The target was the C-terminal domain of glutathione S-transferase Y-2 from the yeast Pichia kudriavzevii. Its site was a mostly helical surface with an adjoining loop, mixing nonpolar side chains with glutamines and asparagines. The binder was a nanobody (VHH).

Target sequence: TTEERATNTRWLSFFNSDFVQAAGGYFMGPNDEIKQQSLQTMLSLLEYIDKHLSQSKYFTNNTILTADIFAFQIFAMAKQFGVDFTHYPNVERFTGEVSQHPIIKNM

Starting nanobody: EVQLVESGGGLVQPGRSLTLSCAASGSTVTFSFSGWYRQAPGKQRELVAAISSGGPNYADSVKGRFTISRDNAKNSIYLQMNSLRPEDTALYYCARLASLGIFRLYWGQGTQVTVSS

Backbone model:
């Protein structure tokens, strides 16, 4: 509850800063240098994230909270832009499970 | 709910300048990345300029001629287009990435820029 809210806030901060900067640079990089730098950063972050998700069902444990919904949106868009998730099976599992959440289905 | 409205397009002669504007209205949303795309008839949409906290970046085809800028107080971005060429003729779209609380790419309807003698 309080610990869950603190964990949720820490992950939101991570996604809103580190991950968004890498993903945004990949999606909206008008030249190859920026796109490639952003992609490499994003892949490193996905490796870090995948390790976490190997030990936890969701980012905030067993309950889908706002950080999980936000992460799903980033991962879904990255997939649309051609990012290969085959090396991150726990991210793939997470994305599949969260995609079934009513908030996501109504999007 | 969020709407992006472009303005400033028109018909101009080669070598002239135009300034495009894109204002965001609706719900208060923080944008992390913003940019200008263009699409000429029969071609794919291409990103020509983007701006983030790290500053502006440009496609090679417009570098040195176009300048993107941002005014957060007016929730707007601008594209200053100098030394316009016939190949710059296109429908120009504003796109802005929301990344606080939601992660979503918003698009405007586009504003036509025609560069012709």
């Amino acid at each position: 509850t309080t610990e869950e809210r603190a964990t949720n806030t820490r992950w939101l901060s991570f996604f809103n800063s580190d991950f968004v900067q890498a993903a945004g640079g990949y999606f909206m990089g008008p030249n190859d240098e920026i796109k490639q730098q952003s992609l490499q950063t994003m892949l490193s972050l996905l490796e870090y994230i995948d390790k976490h998700l190997s030990q936890s069902k969701y980012f905030t444990n067993n309950t889908i909270l706002t950080a999980d919904i936000f992460a799903f949106q980033i991962f879904a868009m990255a997939k649309q832009f051609g990012v290969d998730f085959t090396h991150y099976p726990n991210v793939e599992r997470f994305t599949g499970e969260v995609s079934q959440h009513p908030i996501i289905k109504n999007m | 709910e969020v709407q992006l409205v472009e303005s400033g397009g028109g018909l101009v002669q080669p070598g002239r300048s135009l300034t495009l504007s894109c204002a965001a209205s609706g719900s208060t949303v923080t944008f992390s990345f913003s940019g200008w795309y263009r699409q000429a008839p029969g071609k794919q949409r291409e990103l020509v300029a983007a701006i983030s906290s790290g500053g502006p970046n440009y496609a090679d085809s417009v570098k040195g001629r176009f300048t993107i800028s941002r005014d957060n107080a007016k929730n707007s971005i601008y594209l200053q287009m100098n030394s316009l060429r016939p190949e710059d003729t296109a429908l120009y779209y504003c796109a802005r990435l929301a990344s606080l609380g939601i992660f979503r790419l918003y698009w405007g309807q586009g504003t036509q820029v025609t560069v012709s003698s």

Residues are numbered sequentially along each chain, without an antibody numbering scheme. All structures and binding outcomes here came from computation, and none was measured.

In the starting model, the binder's Phe33 in CDR1 lay against target Gln21, Gly24, Gly25 and Met28. Framework Leu47 covered target Met28, Gly29 and Pro30, and Asn57 in CDR2 met target Pro30 and Ile34. In CDR3, Ser99 rested on target Val20, while Phe103 sat in a largely hydrophobic patch. This nanobody served as the current lead until a variant came out ahead of it.

## Design 1: S34T

The CDR1 mutation S34T came out far behind the starting nanobody in the prediction. Binder Ser34 had only grazed target Met28, and with threonine there the complex could not be modelled reliably. So faint a contact does not explain the loss, though the added methyl group may have crowded the nanobody's own structure.

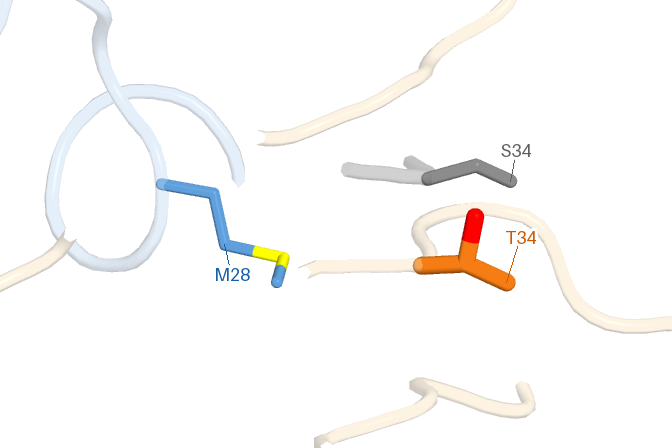
S34T beside target Met28, with the old side chain in gray, the new one in orange and the target in blue. These views use one predicted model apiece and draw its polar contacts as dashes; the text counts only contacts that most of the models share.

## Design 2: F33W and N57D

With F33W in CDR1 and N57D in CDR2, the modelled interaction got stronger, and this design became the current lead. Binder Trp33 kept the contacts with target Gln21, Gly24, Gly25 and Met28 and added a hydrogen bond to the Gln21 backbone. Glycines leave a helix face open to a flat ring, and tryptophan brings an NH donor that phenylalanine lacks.

Binder Asp57 met target Pro30 and Ile34 as asparagine had. Elsewhere, binder Ala50 gained contact with Pro30, and binder Ser52 and Ser53 formed hydrogen bonds to Gln21. This comparison alone could not divide the credit between the mutations.

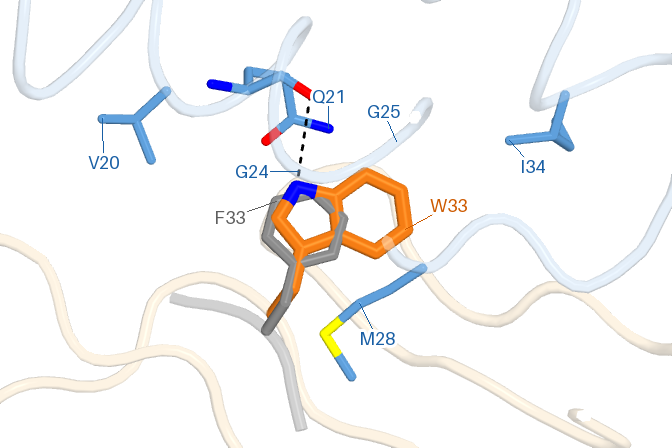
F33W among target Val20, Gln21, Gly24, Gly25, Met28 and Ile34.

## Design 3: L97T

L97T, in CDR3, made the modelled interaction much weaker. Binder Leu97 had only marginal contact with target Gly24 and Met28, yet the threonine variant had no dependable placement on the target. Leucine may have supported the shape of CDR3 in a way that a shorter, more polar residue could not.

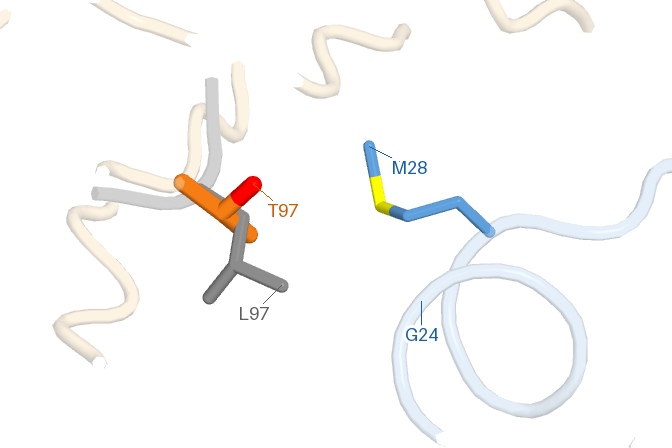
L97T near target Gly24 and Met28.

## Design 4: F103Q

The prediction put the CDR3 mutation F103Q far behind the current lead. Binder Phe103 had nestled among target Val20, Phe27, Phe70, Gln73, Ile74 and Met77. Glutamine kept the backbone hydrogen bond to Gln73 but lay against only Phe70 and Gln73. Binder Ser99 also lost target Val20, while binder Leu97 gained target Met77. A polar amide was probably a poor substitute for an aromatic ring in such nonpolar surroundings.

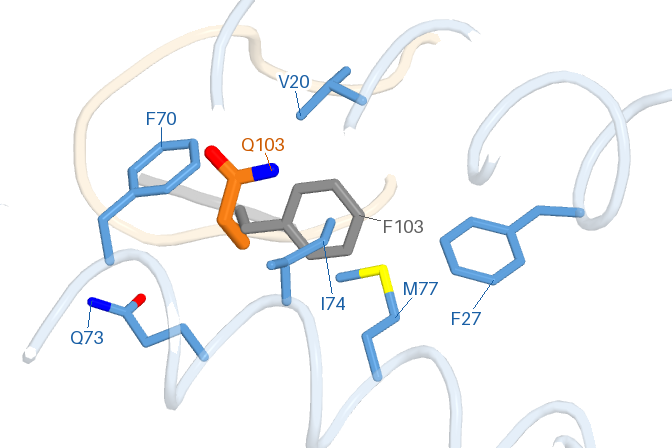
F103Q with target Val20, Phe27, Phe70, Gln73, Ile74 and Met77.

## Design 5: A50P and G101M

Pairing A50P in CDR2 with G101M in CDR3 greatly weakened the modelled interaction. In the current lead, binder Ala50 rested on target Pro30, and binder Gly101 skimmed target Asn16, Phe70 and Gln73. The variant gave no trustworthy complex. Proline restricts the backbone, and replacing glycine with methionine adds bulk and removes flexibility, so either mutation could have been responsible.

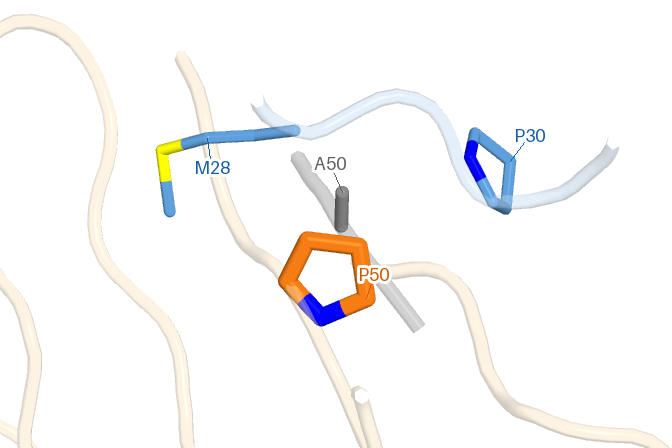
A50P next to target Met28 and Pro30.

## Design 6: W33R

W33R fell far behind in the prediction. Binder Trp33 had covered the target helix from Gln21 to Met28, and with arginine the nanobody's position became uncertain. Arginine can also donate hydrogen bonds, but its flexible, charged side chain probably could not replace a broad ring over target Gly24 and Gly25.

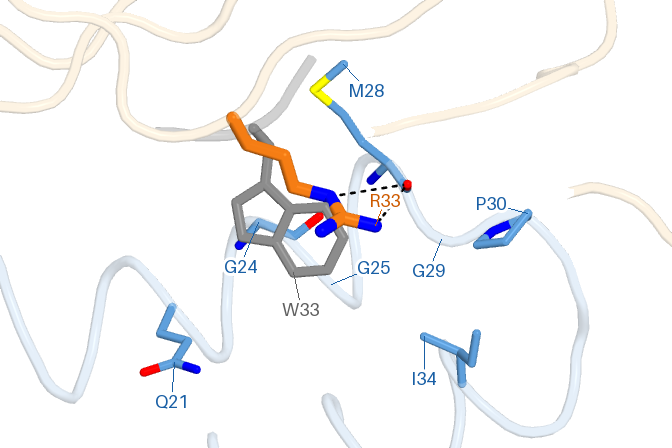
W33R with target Gln21, Gly24, Gly25, Met28, Gly29, Pro30 and Ile34.

## Design 7: D57T and F103L

The modelled interaction got far weaker when D57T and F103L were made together. No reliable arrangement emerged to show what became of binder Asp57's contacts with target Pro30 and Ile34, or of binder Phe103's with the hydrophobic patch. Leucine is nonpolar but smaller than phenylalanine and may have filled that patch poorly, although its effect was not separated from that of D57T.

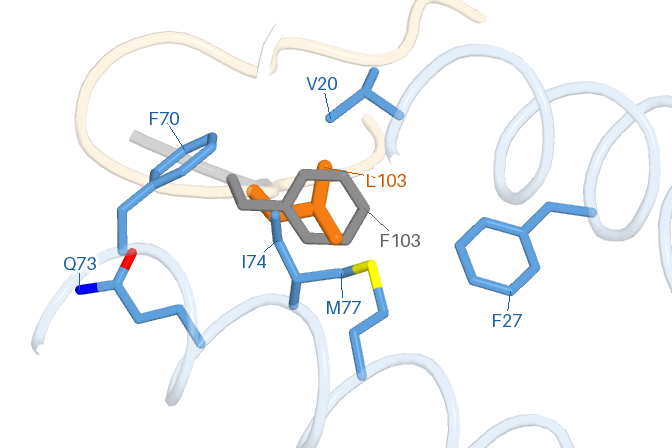
F103L amid target Val20, Phe27, Phe70, Gln73, Ile74 and Met77.

## Design 8: S52D

With S52D in CDR2, the design came out far behind the current lead in the prediction. Binder Ser52 had formed a hydrogen bond to target Gln21, and the aspartate variant could not be placed with any certainty. Aspartate is larger, charged and unable to donate a hydrogen bond from its side chain, and any of these properties might have upset the arrangement around Gln21.

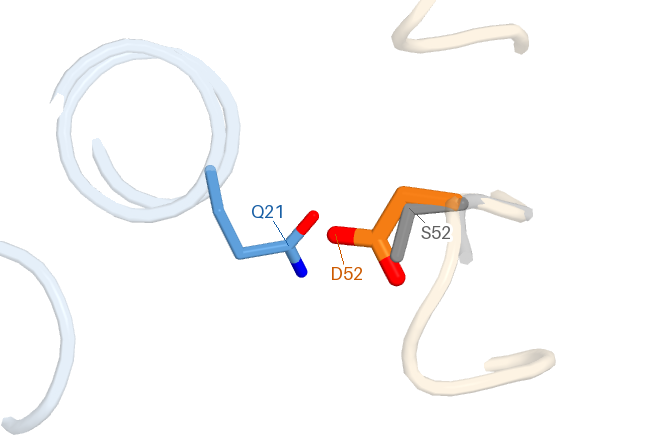
S52D beside target Gln21, with the variant laid onto the earlier design's pose.

## Design 9: W33F

W33F, which restored the starting phenylalanine while keeping binder Asp57, weakened the modelled interaction. The smaller ring still covered target Gly24, Gly25 and Met28 but lost both its contact and its hydrogen bond with Gln21. Binder Ser52 and Ser53 lost their hydrogen bonds to Gln21 too, and binder Leu105 shifted from target Met28 to Met77. This design isolated the benefit of Trp33 and suggested that it also helped hold Gln21 within reach of CDR2.

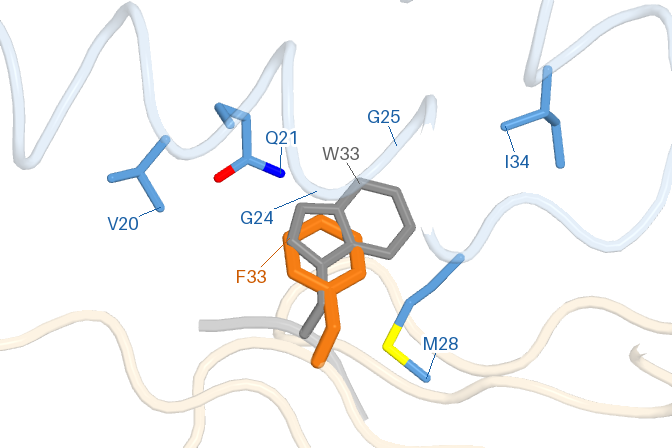
W33F with target Val20, Gln21, Gly24, Gly25, Met28 and Ile34.

## Design 10: S34M

S34M came out behind in the prediction. Like serine, binder Met34 only brushed target Met28, so the contacts did not explain the decline. The longer side chain brought no new interaction with the target.

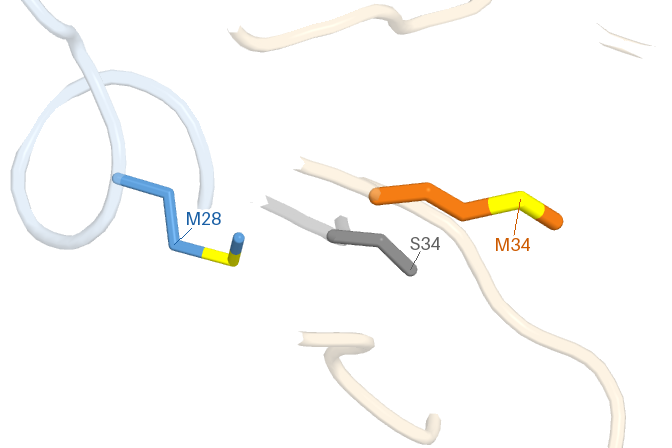
S34M next to target Met28.

## Design 11: S34P

At the same position, S34P left the modelled interaction much weaker. Binder Ser34's light touch on target Met28 gave way to a complex too uncertain to interpret. Proline removes a backbone NH and limits backbone angles. Since threonine and methionine also lost ground, serine probably suited the local structure next to the binder's aromatic residue 33.

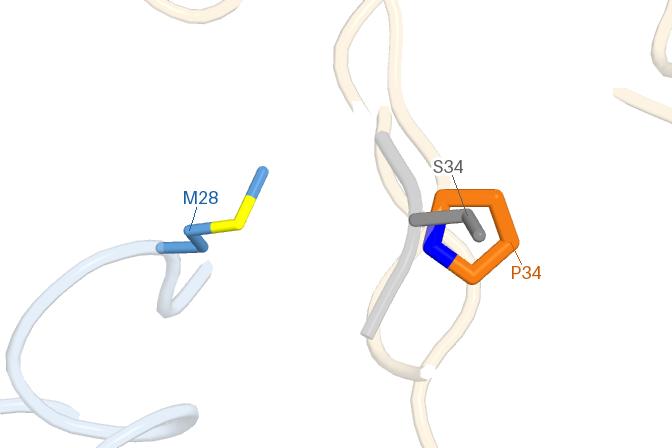
S34P alongside target Met28.

## Design 12: A59Y

The CDR2 mutation A59Y finished behind the current lead in the prediction. Binder residue 59 stayed at the very edge of contact with target Pro30, whether alanine or tyrosine, while binder Ala50 lost its contact with that proline. The large ring may have nudged CDR2 away from the target loop.

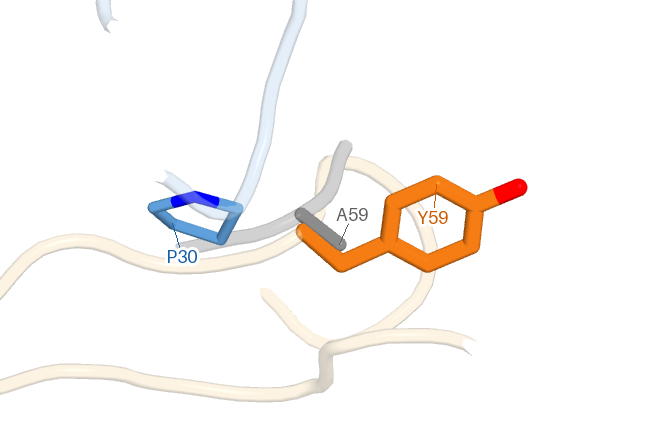
A59Y near target Pro30.

## Design 13: A59W

A59W also made the modelled interaction weaker. Tryptophan engaged target Pro30 no more than alanine had. Binder Ala50 again lost Pro30, and the backbone of binder Tyr58 lost a hydrogen bond to target Asn31. Both aromatic replacements thus appeared to disturb neighbouring contacts without adding any of their own.

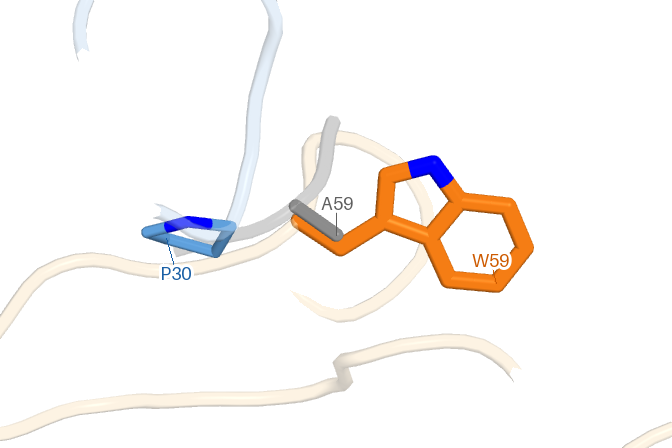
A59W beside target Pro30.

## Design 14: L100G

L100G in CDR3 came out ahead in the prediction and joined F33W and N57D in the current lead. Binder Leu100 had leaned on target Asn16, whereas Gly100 formed a hydrogen bond to it through the binder backbone. A nonpolar side chain is an indifferent partner for an amide, and glycine's flexibility probably let the loop offer a polar backbone group instead.

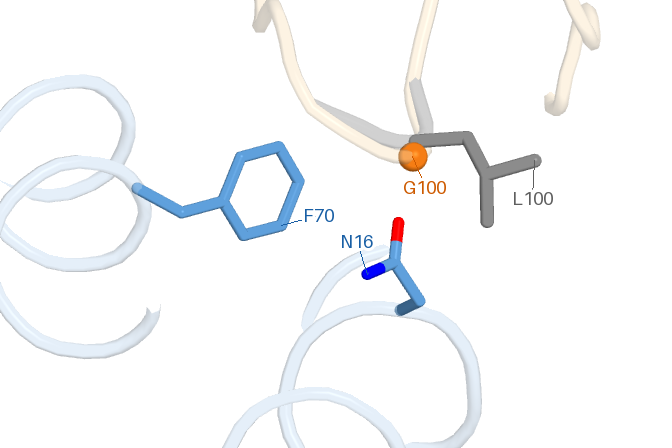
L100G with target Asn16 and Phe70.

## Design 15: S99K

Adding S99K strengthened the modelled interaction, and the mutation was carried into the current lead. Binder Ser99's contact with target Val20 was replaced by a hydrogen bond from Lys99 to the backbone of target Asn16. The backbone of binder Gly101 also gained a hydrogen bond to target Gln73. Lysine's length probably let its amino group reach a carbonyl that serine could not.

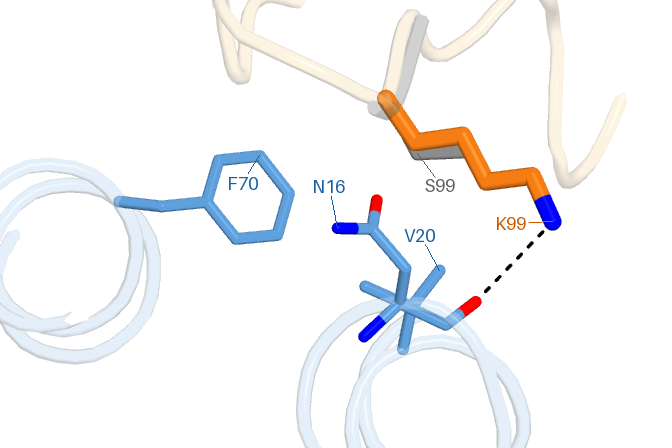
S99K among target Asn16, Val20 and Phe70.

## Design 16: D57M and F103N

Together, D57M and F103N landed far behind the current lead in the prediction. Binder Asp57 had met target Pro30 and Ile34, and binder Phe103 had filled the hydrophobic patch, but the variant yielded no credible binding geometry. A small amide at position 103 was a plausible cause, given F103Q, though a contribution from D57M could not be excluded.

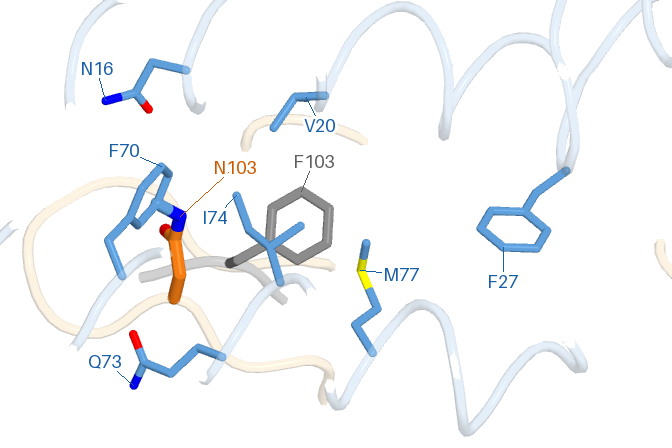
F103N with target Asn16, Val20, Phe27, Phe70, Gln73, Ile74 and Met77.

## Design 17: W33V

After W33V, the modelled interaction was far weaker. Binder Trp33 had spanned target Gln21, Gly24, Gly25 and Met28, and with valine the model did not settle on a convincing complex. Short and branched, valine offers neither a flat face nor a side-chain hydrogen bond donor, which probably left this stretch of helix poorly covered.

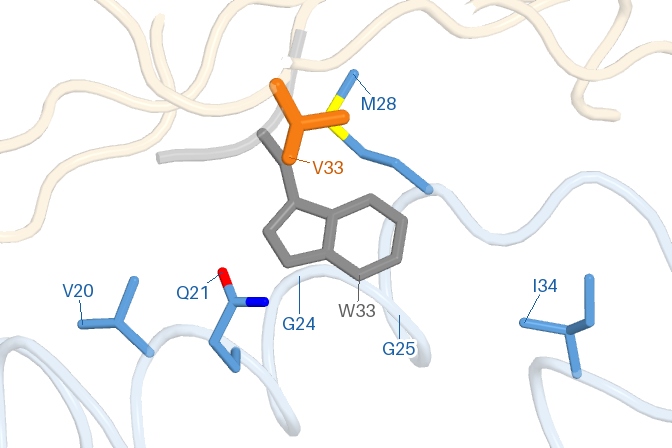
W33V amid target Val20, Gln21, Gly24, Gly25, Met28 and Ile34.

## The final design

Design 15 ranked highest overall. It carried F33W, N57D, S99K and L100G, came out far ahead of the starting nanobody in the prediction, and had a confidently modelled interface.

Final nanobody: EVQLVESGGGLVQPGRSLTLSCAASGSTVTFSWSGWYRQAPGKQRELVAAISSGGPDYADSVKGRFTISRDNAKNSIYLQMNSLRPEDTALYYCARLAKGGIFRLYWGQGTQVTVSS

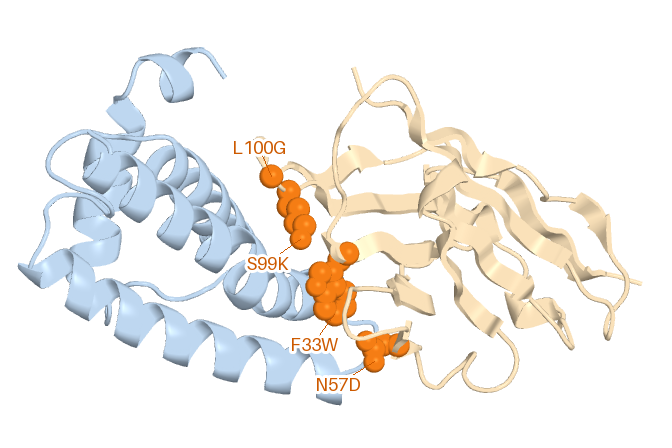
The whole final complex, with the target in pale blue, the binder in pale orange and the side chains that differ from the start as orange spheres.

## What this target wants from a binder

The predictions favored aromatic anchors at binder positions 33 and 103. At 33, tryptophan covered the open helix face at target Gly24 and Gly25 and bonded to the Gln21 backbone. Phenylalanine came out behind it, and arginine and valine far behind. At 103, phenylalanine filled the patch around target Val20, Phe27, Phe70, Ile74 and Met77. Every design that replaced it fell far behind, although only glutamine was tested alone.

Around these anchors, the models favored hydrogen bonds to the target's polar groups. Binder Ser52 and Ser53 engaged target Gln21. In CDR3, a long donor at 99 and glycine at 100 served target Asn16, while the backbones of Gly101 and Phe103 bonded to target Gln73. The target loop around Pro30 was met by binder Leu47, Ala50, Asp57 and the Tyr58 backbone, though no design established a preference for aspartate at 57. Binder Leu97 and Leu105 supplied nonpolar contact with target Met77 and Met28, respectively.

The predictions disfavored aspartate at binder position 52, large aromatic rings at 59, threonine at 97, the pairing of A50P with G101M, and every replacement tried for Ser34. Several of these positions had little contact with the target when they were mutated, so a sparse contact was no sign that a residue was free to change.